Antibody Fv substitutions against RecQ-mediated genome instability protein 2

The target is human RecQ-mediated genome instability protein 2.

Target sequence: AAAADSFSGGPAGVRLPRSPPLKVLAEQLRRDAEGGPGAWRLSRAAAGRGPLDLAAVWMQGRVVMADRGEARLRDPSGDFSVRGLERVPRGRPCLVPGKYVMVMGVVQACSPEPCLQAVKMTDLSDNPIHESMWELEVEDLHRNIP

Starting Fv: VH: QVQLQESGPGLVKPSETLSLTCTVSGFSVSDYNLHWVRQAPGKGLEWLGVIYIDGATYYNTPFTSRLTISVDTSKNQFSLKLSSVTAADTAVYYCARMLSFALDHWGQGTLVTVSS VL: EIVLTQSPDFQSVTPKEKVTITCRASQSLKFAVHWYQQKPDQSPKLLIKHASELESGIPSRFSGSGSGTDFTLTINSLEAEDAATYYCQQEYEASLTFGQGTKLEIK

Backbone model:
């Protein structure tokens, strides 16, 4: 069934996207994203495939720097920032350098550094397999999207 | 109005512990990352360390064995202790708040002299 | 450790001149550089965030530019009250560092 068409009820006024979230790496957003707020898409033209909507994304990274409600994260491909963490349940414990986290968010910007408005955040630090597998999970997802 | 104010002894003997307190108003110590920075007379700024919102700390490498930063939420204060001081630790000590990754508000600074 | 090297160390300047201070990083910082002003016997004051974003309440004669390894603070039409030491600071990594400072004096 199609995702619900409700635009209310998201945290802090964030409108939840209609398409399912994509797993992405930071460099994919910086290099391959096109469009702008509310209409981001991920280009796949180099592979001869049509673009993907970038309404919401899943990203993982190690916290490099954090302050009130914001963090810079690093994945194997590059850095990205997240904002609005003060309004995310259980977001505060993740605001410590060295933590490994997963974020679902809405793309705010893609260049020069990707930036998300956070909707969910989860501390993955207690199981190192998450970090070792993330790039492969992203690659596997993108290989299987028509 | 956001304000930070350092306090503590201005004179500390070598080998003893330098202890300072930063009292803040206009915000809660539990809502911001809080930093200590020092400046030796006639010299530049040297970052010492931070205490994060969740109570974790991160110290500049030369100070990892001597520095302790802590917070007291009931008094709306955070503190610095630097053990085993020498004349090289003579400096003006500043507390500062971080917002959007910048140190947007600083205390007035307090001079601590380490005198043998 | 990320090292920030400022140029010049010292400059004697005349009011109304344009003044340029540079900050060079030992590695790319993208835009993670801030600028502070410290007047004699005062604490530092934030001027510029993220290389080019003017802090609220700072006069528009101050501006910042640059990315990567080379950053510039510019004062258009210097005023006497701008006599101070200026510092760049990086937050690209959790261990913050400052440049050595640039002292401006009025001629």
């Amino acid at each position: 069934a199609a995702a619900a068409d409700s635009f209310s009820g998201g945290p802090a006024g964030v409108r939840l996207p209609r398409s399912p979230p994509l797993k992405v790496l930071a460099e994919q957003l910086r290099r391959d994203a096109e469009g702008g707020p509310g209409a981001w898409r991920l280009s796949r033209a180099a592979a001869g495939r049509g673009p993907l909507d970038l309404a919401a994304v899943w990203m993982q990274g190690r916290v490099v720097m954090a302050d009130r409600g914001e963090a810079r994260l690093r994945d194997p491909s590059g850095d990205f920032s997240v904002r609005g963490l003060e309004r995310v349940p259980r977001g505060r414990p993740c605001l410590v350098p060295g933590k490994y986290v997963m974020v679902m968010g809405v793309v705010q910007a893609c260049s020069p550094e990707p930036c998300l408005q956070a909707v969910k955040m989860t501390d993955l630090s207690d199981n190192p397999i998450h970090e070792s597998m993330w790039e492969l999970e992203v690659e596997d997802l993108h290989r299987n999207i028509p | 109005q956001v304000q930070l104010q350092e306090s503590g002894p201005g004179l500390v003997k070598p080998s003893e512990t330098l202890s300072l307190t930063c009292t803040v108003s206009g915000f809660s110590v539990s809502d911001y990352n809080l930093h200590w920075v020092r400046q030796a007379p006639g010299k530049g700024l040297e970052w010492l360390g931070v205490i994060y919102i969740d109570g974790a700390t991160y110290y500049n490498t030369p100070f990892t064995s001597r520095l302790t930063i802590s917070v007291d939420t009931s008094k709306n204060q955070f503190s610095l202790k630097l053990s085993s001081v020498t004349a090289a630790d003579t400096a003006v000590y500043y507390c500062a708040r971080m917002l959007s990754f910048a140190l947007d508000h600083w205390g007035q600074g307090t001079l601590v002299t380490v005198s043998s | 450790e990320i090292v920030l090297t400022q140029s010049p160390d010292f400059q004697s300047v005349t009011p109304k001149e344009k003044v340029t201070i540079t900050c060079r990083a030992s590695q790319s910082l993208k835009f993670a550089v801030h600028w502070y002003q410290q007047k004699p016997d005062q604490s530092p004051k934030l001027l510029i965030k993220h290389a080019s974003e003017l802090e609220s309440g700072i006069p528009s004669r101050f501006s910042g530019s640059g990315s990567g390894t080379d950053f510039t603070l510019t004062i258009n039409s210097l005023e006497a009250e701008d006599a101070a030491t200026y510092y760049c600071q990086q937050e690209y990594e959790a261990s913050l560092t400052f440049g050595q400072g640039t002292k401006l004096e009025i001629k």

Every complex described here is a model, and every outcome is a prediction drawn from those models rather than a measurement.

1. The first mutant, VH p.Ser100Asp + VL p.Glu93Asp (numbering runs sequentially along each chain), gives a large predicted gain over the starting Fv. The starting design cannot be placed reliably on the target, so there are no old contacts to compare. Now VH Asp100, in CDR-H3, makes a backbone hydrogen bond with target Asp67, while VL Asp93, in CDR-L3, only grazes target Val64 and Met65. The substitutions arrive together, so neither can take the credit alone. The double mutant becomes the incumbent.

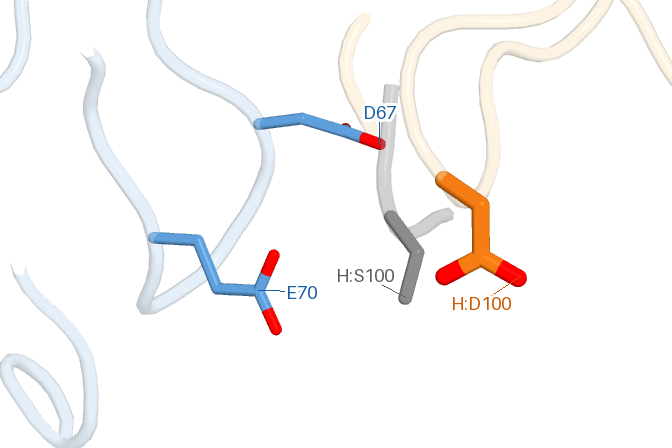
VH p.Ser100Asp near target Asp67 and Glu70, with the old side chain in gray, the new one in orange and target residues in blue. Each close-up shows one of several predicted models, with close polar atoms joined by dashes; the text counts only contacts that most of the models share.

2. VH p.Leu99Asp, next door in CDR-H3, comes out slightly ahead in the prediction. Leucine hardly reaches target Asp67 and Arg68, whereas aspartate forms a salt bridge with Arg68, at the price of sitting near the like charge of Asp67. VH Asn33 also shifts its hydrogen bond from the backbone of target Ala66 to Asp67, and VH Asp100 ends up near target Glu70. A polar side chain may simply suit this charged patch better than leucine. The substitution is kept.

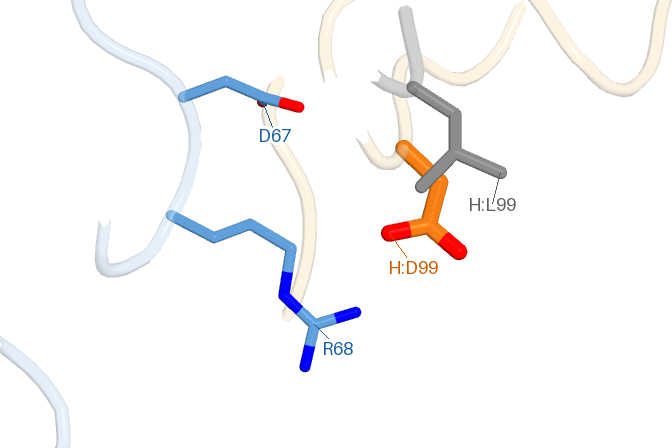
VH p.Leu99Asp beside target Asp67 and Arg68.

3. VL p.Tyr92Asp, in CDR-L3, probably comes out behind in the prediction. The tyrosine lies against target Arg72, makes a backbone hydrogen bond with it, and also hydrogen-bonds to target Asp79. Aspartate keeps none of this and merely brushes target Val64. It is presumably too short to span the same residues, and a few new VH contacts do not appear to compensate. The incumbent stands.

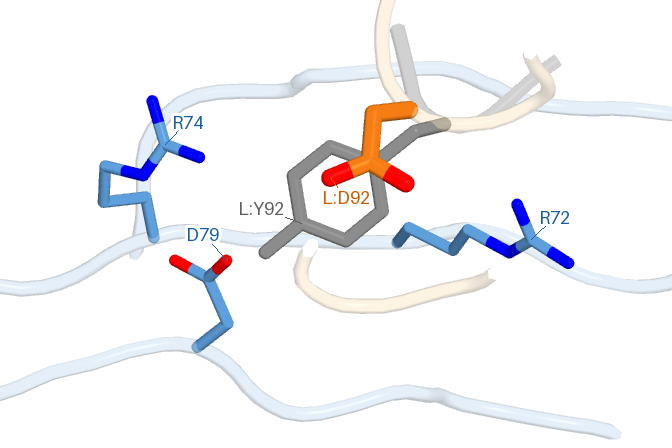
VL p.Tyr92Asp with target Arg72, Arg74 and Asp79.

4. VH p.Asp99Arg leaves predicted affinity essentially unchanged. The charge reversal replaces the salt bridge to target Arg68 with a close approach of positive charges, and hydrogen bonds from VH Tyr32 and Asn33 are lost or redirected. However, VH positions 99 and 100 no longer crowd target Asp67 and Glu70 with negative charge. These effects may cancel, and the salt bridge looks dispensable. The incumbent keeps aspartate.

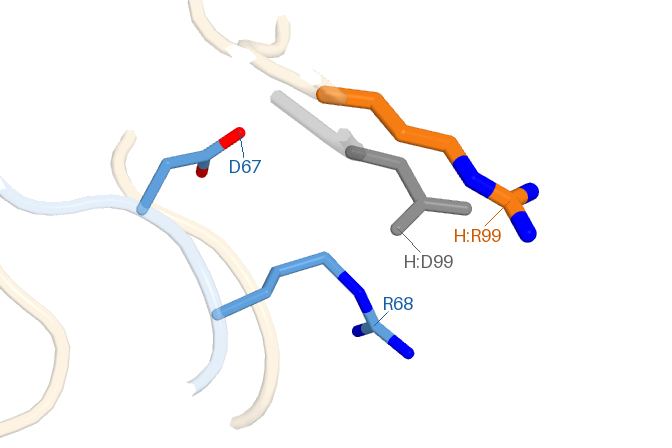
VH p.Asp99Arg beside target Asp67 and Arg68.

5. VL p.Glu91Ser, in CDR-L3, is expected to enhance affinity greatly. Both side chains make only glancing contact with target Met65 and Arg72, so the visible difference lies elsewhere: VH Ile53 now rests against target Arg68, VH Tyr58 against target Pro97, and VL Ala94 against target Met65. One reading is that removing a long, charged side chain with no good partner lets the surrounding loops settle closer. This mutant is the new incumbent.

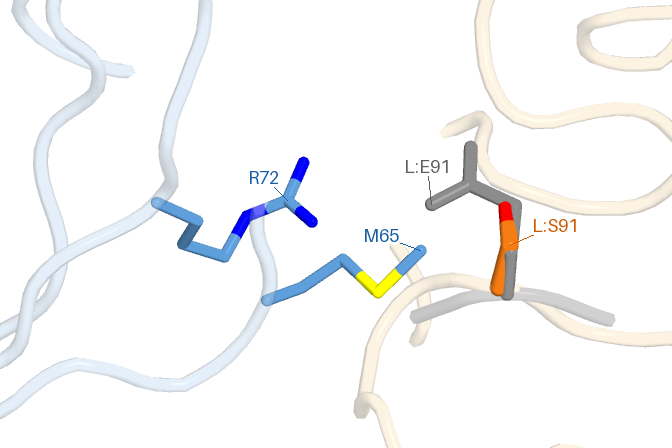
VL p.Glu91Ser with target Met65 and Arg72.

6. VH p.Asp100Asn is a predicted loss. The backbone hydrogen bond with target Asp67 survives and the like-charge approach to target Glu70 disappears, which by local chemistry ought to help. Farther away, VH Asp54, VH Tyr58 and VL Ala94 lose their packing with target Cys94, Pro97 and Met65, respectively, while VH Ala56 meets target Val96. The cost may therefore be indirect. Aspartate stays.

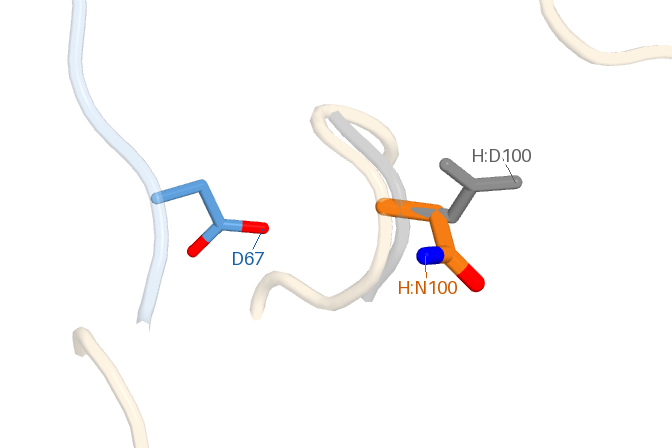
VH p.Asp100Asn next to target Asp67.

7. VL p.Asp93Glu, which restores the starting residue, yields a slight predicted gain. Where aspartate skims target Val64 and Met65, glutamate lies against Val64 and forms a salt bridge with target Arg74, although VH Asp54 loses touch with target Cys94. The extra methylene plausibly supplies the reach. This also suggests that the first mutant owes its advantage to VH Asp100, though the background has since changed. Glutamate is carried forward.

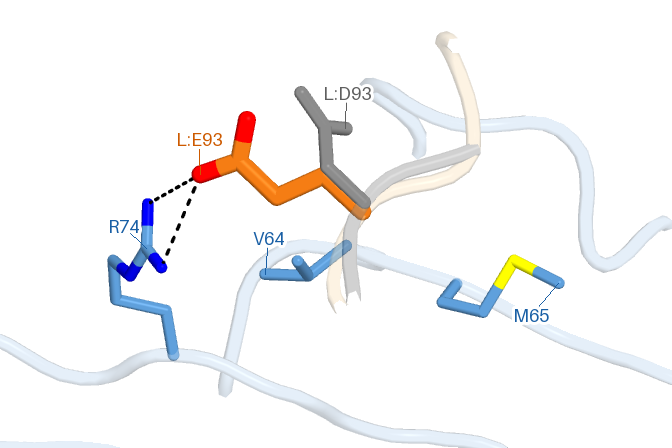
VL p.Asp93Glu among target Val64, Met65 and Arg74.

8. VL p.Tyr92Val is expected to reduce affinity. Valine preserves the backbone hydrogen bond with target Arg72 but gives up both the packing against it and the hydrogen bond to target Asp79. Among other shifts, the salt bridge from VL Lys30 to target Glu113 breaks. A small hydrophobic group apparently cannot stand in for the ring and its hydroxyl, and the incumbent retains tyrosine.

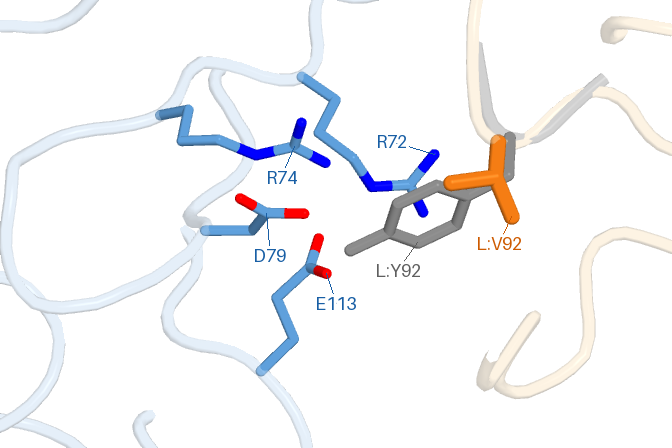
VL p.Tyr92Val with target Arg72, Arg74, Asp79 and Glu113.

9. VH p.Asp100Asn, now in the incumbent carrying VL Glu93, again comes out behind in the prediction. As before, asparagine keeps the backbone hydrogen bond with target Asp67 and removes the like charge near target Glu70. This time VL Lys30 loses its salt bridge to target Glu113, while VH Asp31 engages target Arg92 and VH Tyr52 meets target Cys94. Since the remote changes differ between the two attempts, the contacts do not really explain the preference for aspartate, which remains in place.

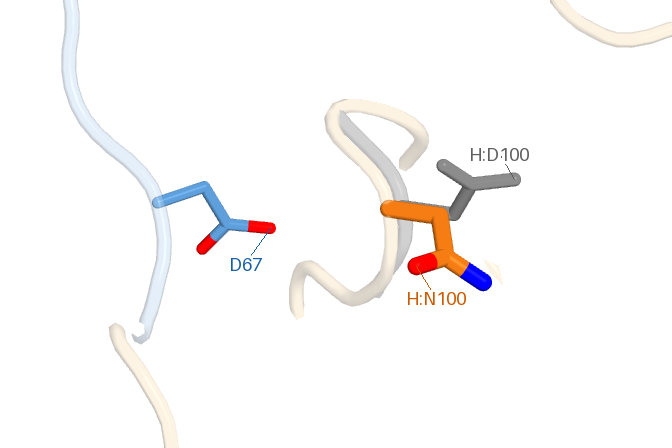
VH p.Asp100Asn shown with target Asp67.

10. VH p.Phe101Thr, in CDR-H3, brings a large predicted loss. The phenylalanine covers target Met65, Ala66, Asp67 and Glu70, all in strands, and makes a backbone hydrogen bond with Asp67. With threonine, the Fv has no dependable placement at all. A small, beta-branched side chain probably cannot supply the broad surface that seats this loop. The mutant is set aside.

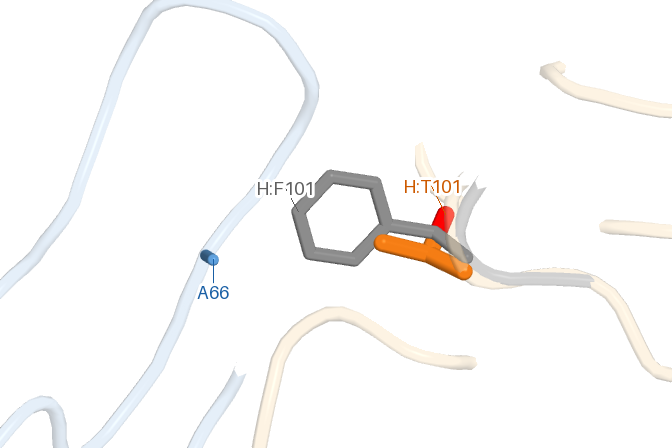
VH p.Phe101Thr near target Ala66, with the old binder superposed on the new pose.

11. VH p.Phe101Ala is expected to reduce affinity sharply. Only a methyl group remains where the ring lay across the target strands, and the binding mode is again uncertain. Alanine is neither polar nor branched, so the missing ring is the likeliest cause common to both replacements. Phenylalanine is retained.

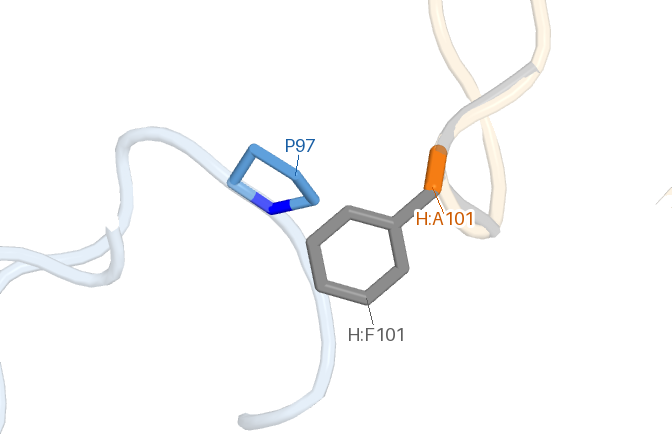
VH p.Phe101Ala near target Pro97, with the old binder overlaid on the new pose.

12. VL p.Tyr92Pro comes out far behind in the prediction. The tyrosine that engages target Arg72 and Asp79 is gone, and the complex is too uncertain for new contacts to be read. Besides removing the ring, proline restricts the main chain at a position that makes a backbone hydrogen bond, which may be why it fares worse than aspartate or valine. The incumbent is unchanged.

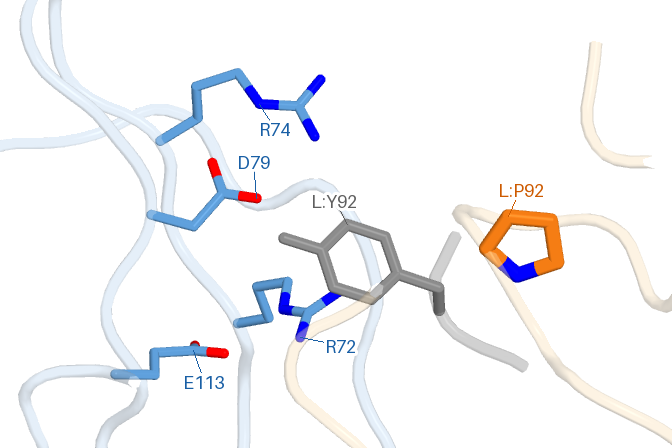
VL p.Tyr92Pro with target Arg72, Arg74, Asp79 and Glu113.

13. With VH p.Asn33His, in CDR-H1, the result is a large predicted loss. Asparagine hydrogen-bonds to target Asp67, whereas histidine bonds to the backbone of target Leu95. VH Asp31 and Tyr32 both let go of target Arg68, with Asp31 turning to target Arg92, and VH Tyr58 leaves target Pro97. The bulkier ring seems to draw CDR-H1 away from target Asp67 and Arg68 toward a neighbouring loop. Asparagine stays.

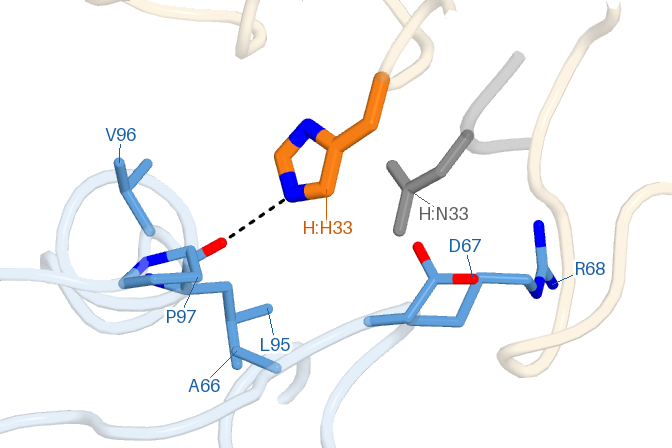
VH p.Asn33His amid target Ala66, Asp67, Arg68, Leu95, Val96 and Pro97.

14. VL p.Ser95Pro, in CDR-L3, is expected to enhance affinity slightly. Neither residue contacts the target consistently. Instead, VL Leu96 takes over from VL Ala94 against target Met65, VH Tyr58 extends onto target Val96, and VL Glu93 loses its packing with target Val64. Proline is common here in kappa light chains and may steady the loop in a useful shape. The substitution is kept.

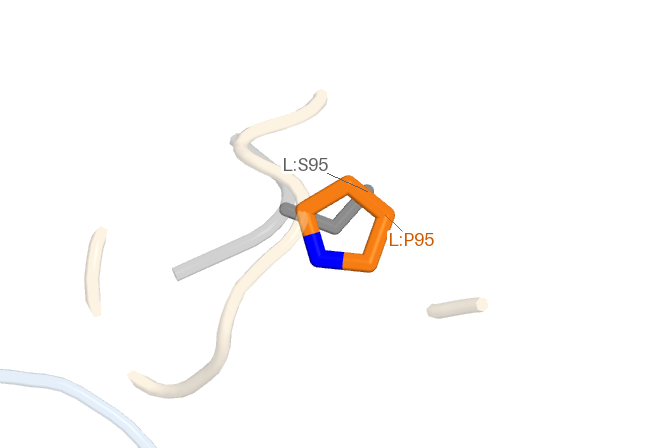
VL p.Ser95Pro, with no target residue near enough to be drawn.

This last mutant is the best design overall and comes out far ahead of the starting Fv in the prediction, with a confidently modelled interface. It carries VH p.Leu99Asp + VH p.Ser100Asp + VL p.Glu91Ser + VL p.Ser95Pro.

Final Fv: VH: QVQLQESGPGLVKPSETLSLTCTVSGFSVSDYNLHWVRQAPGKGLEWLGVIYIDGATYYNTPFTSRLTISVDTSKNQFSLKLSSVTAADTAVYYCARMDDFALDHWGQGTLVTVSS VL: EIVLTQSPDFQSVTPKEKVTITCRASQSLKFAVHWYQQKPDQSPKLLIKHASELESGIPSRFSGSGSGTDFTLTINSLEAEDAATYYCQQSYEAPLTFGQGTKLEIK

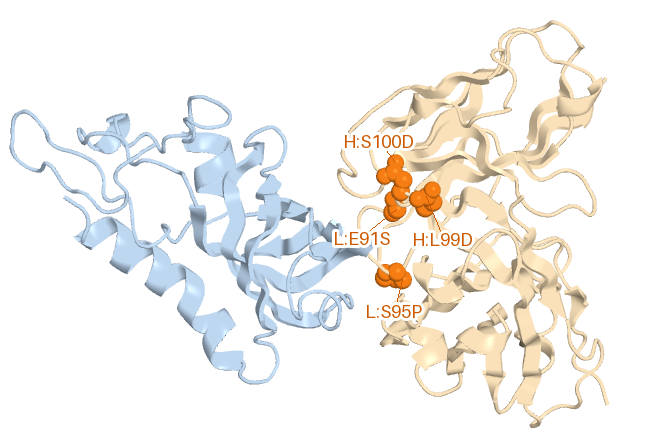
The whole final complex, with the target in pale blue, the binder in pale orange and side chains that differ from the start as orange spheres.

The predictions favor a binder that holds the target's strands with two aromatic residues: VH Phe101 across target Met65 to Asp67 and Glu70, and VL Tyr92 along target Arg72 with a hydrogen bond to Asp79. Around target Asp67 they favor a compact amide at VH 33 and aspartate at VH 100, despite the nearby acidic residues. VH 99 accepts either charge, and glutamate at VL 93 is slightly preferred to aspartate, probably for its reach to target Arg74. CDR-L3 does much better with a small, neutral serine at VL 91 and a little better with proline at VL 95. Modelled contacts from VH Asp31 and Tyr32 to target Arg68, VH Tyr52 and Tyr58 to target Pro97, and VL Lys30 to target Glu113 extend the interface, though no mutant tests them directly. The predictions disfavor shrinking either aromatic anchor, proline at VL 92, histidine at VH 33, and swapping VH Asp100 for asparagine merely because a like charge lies close.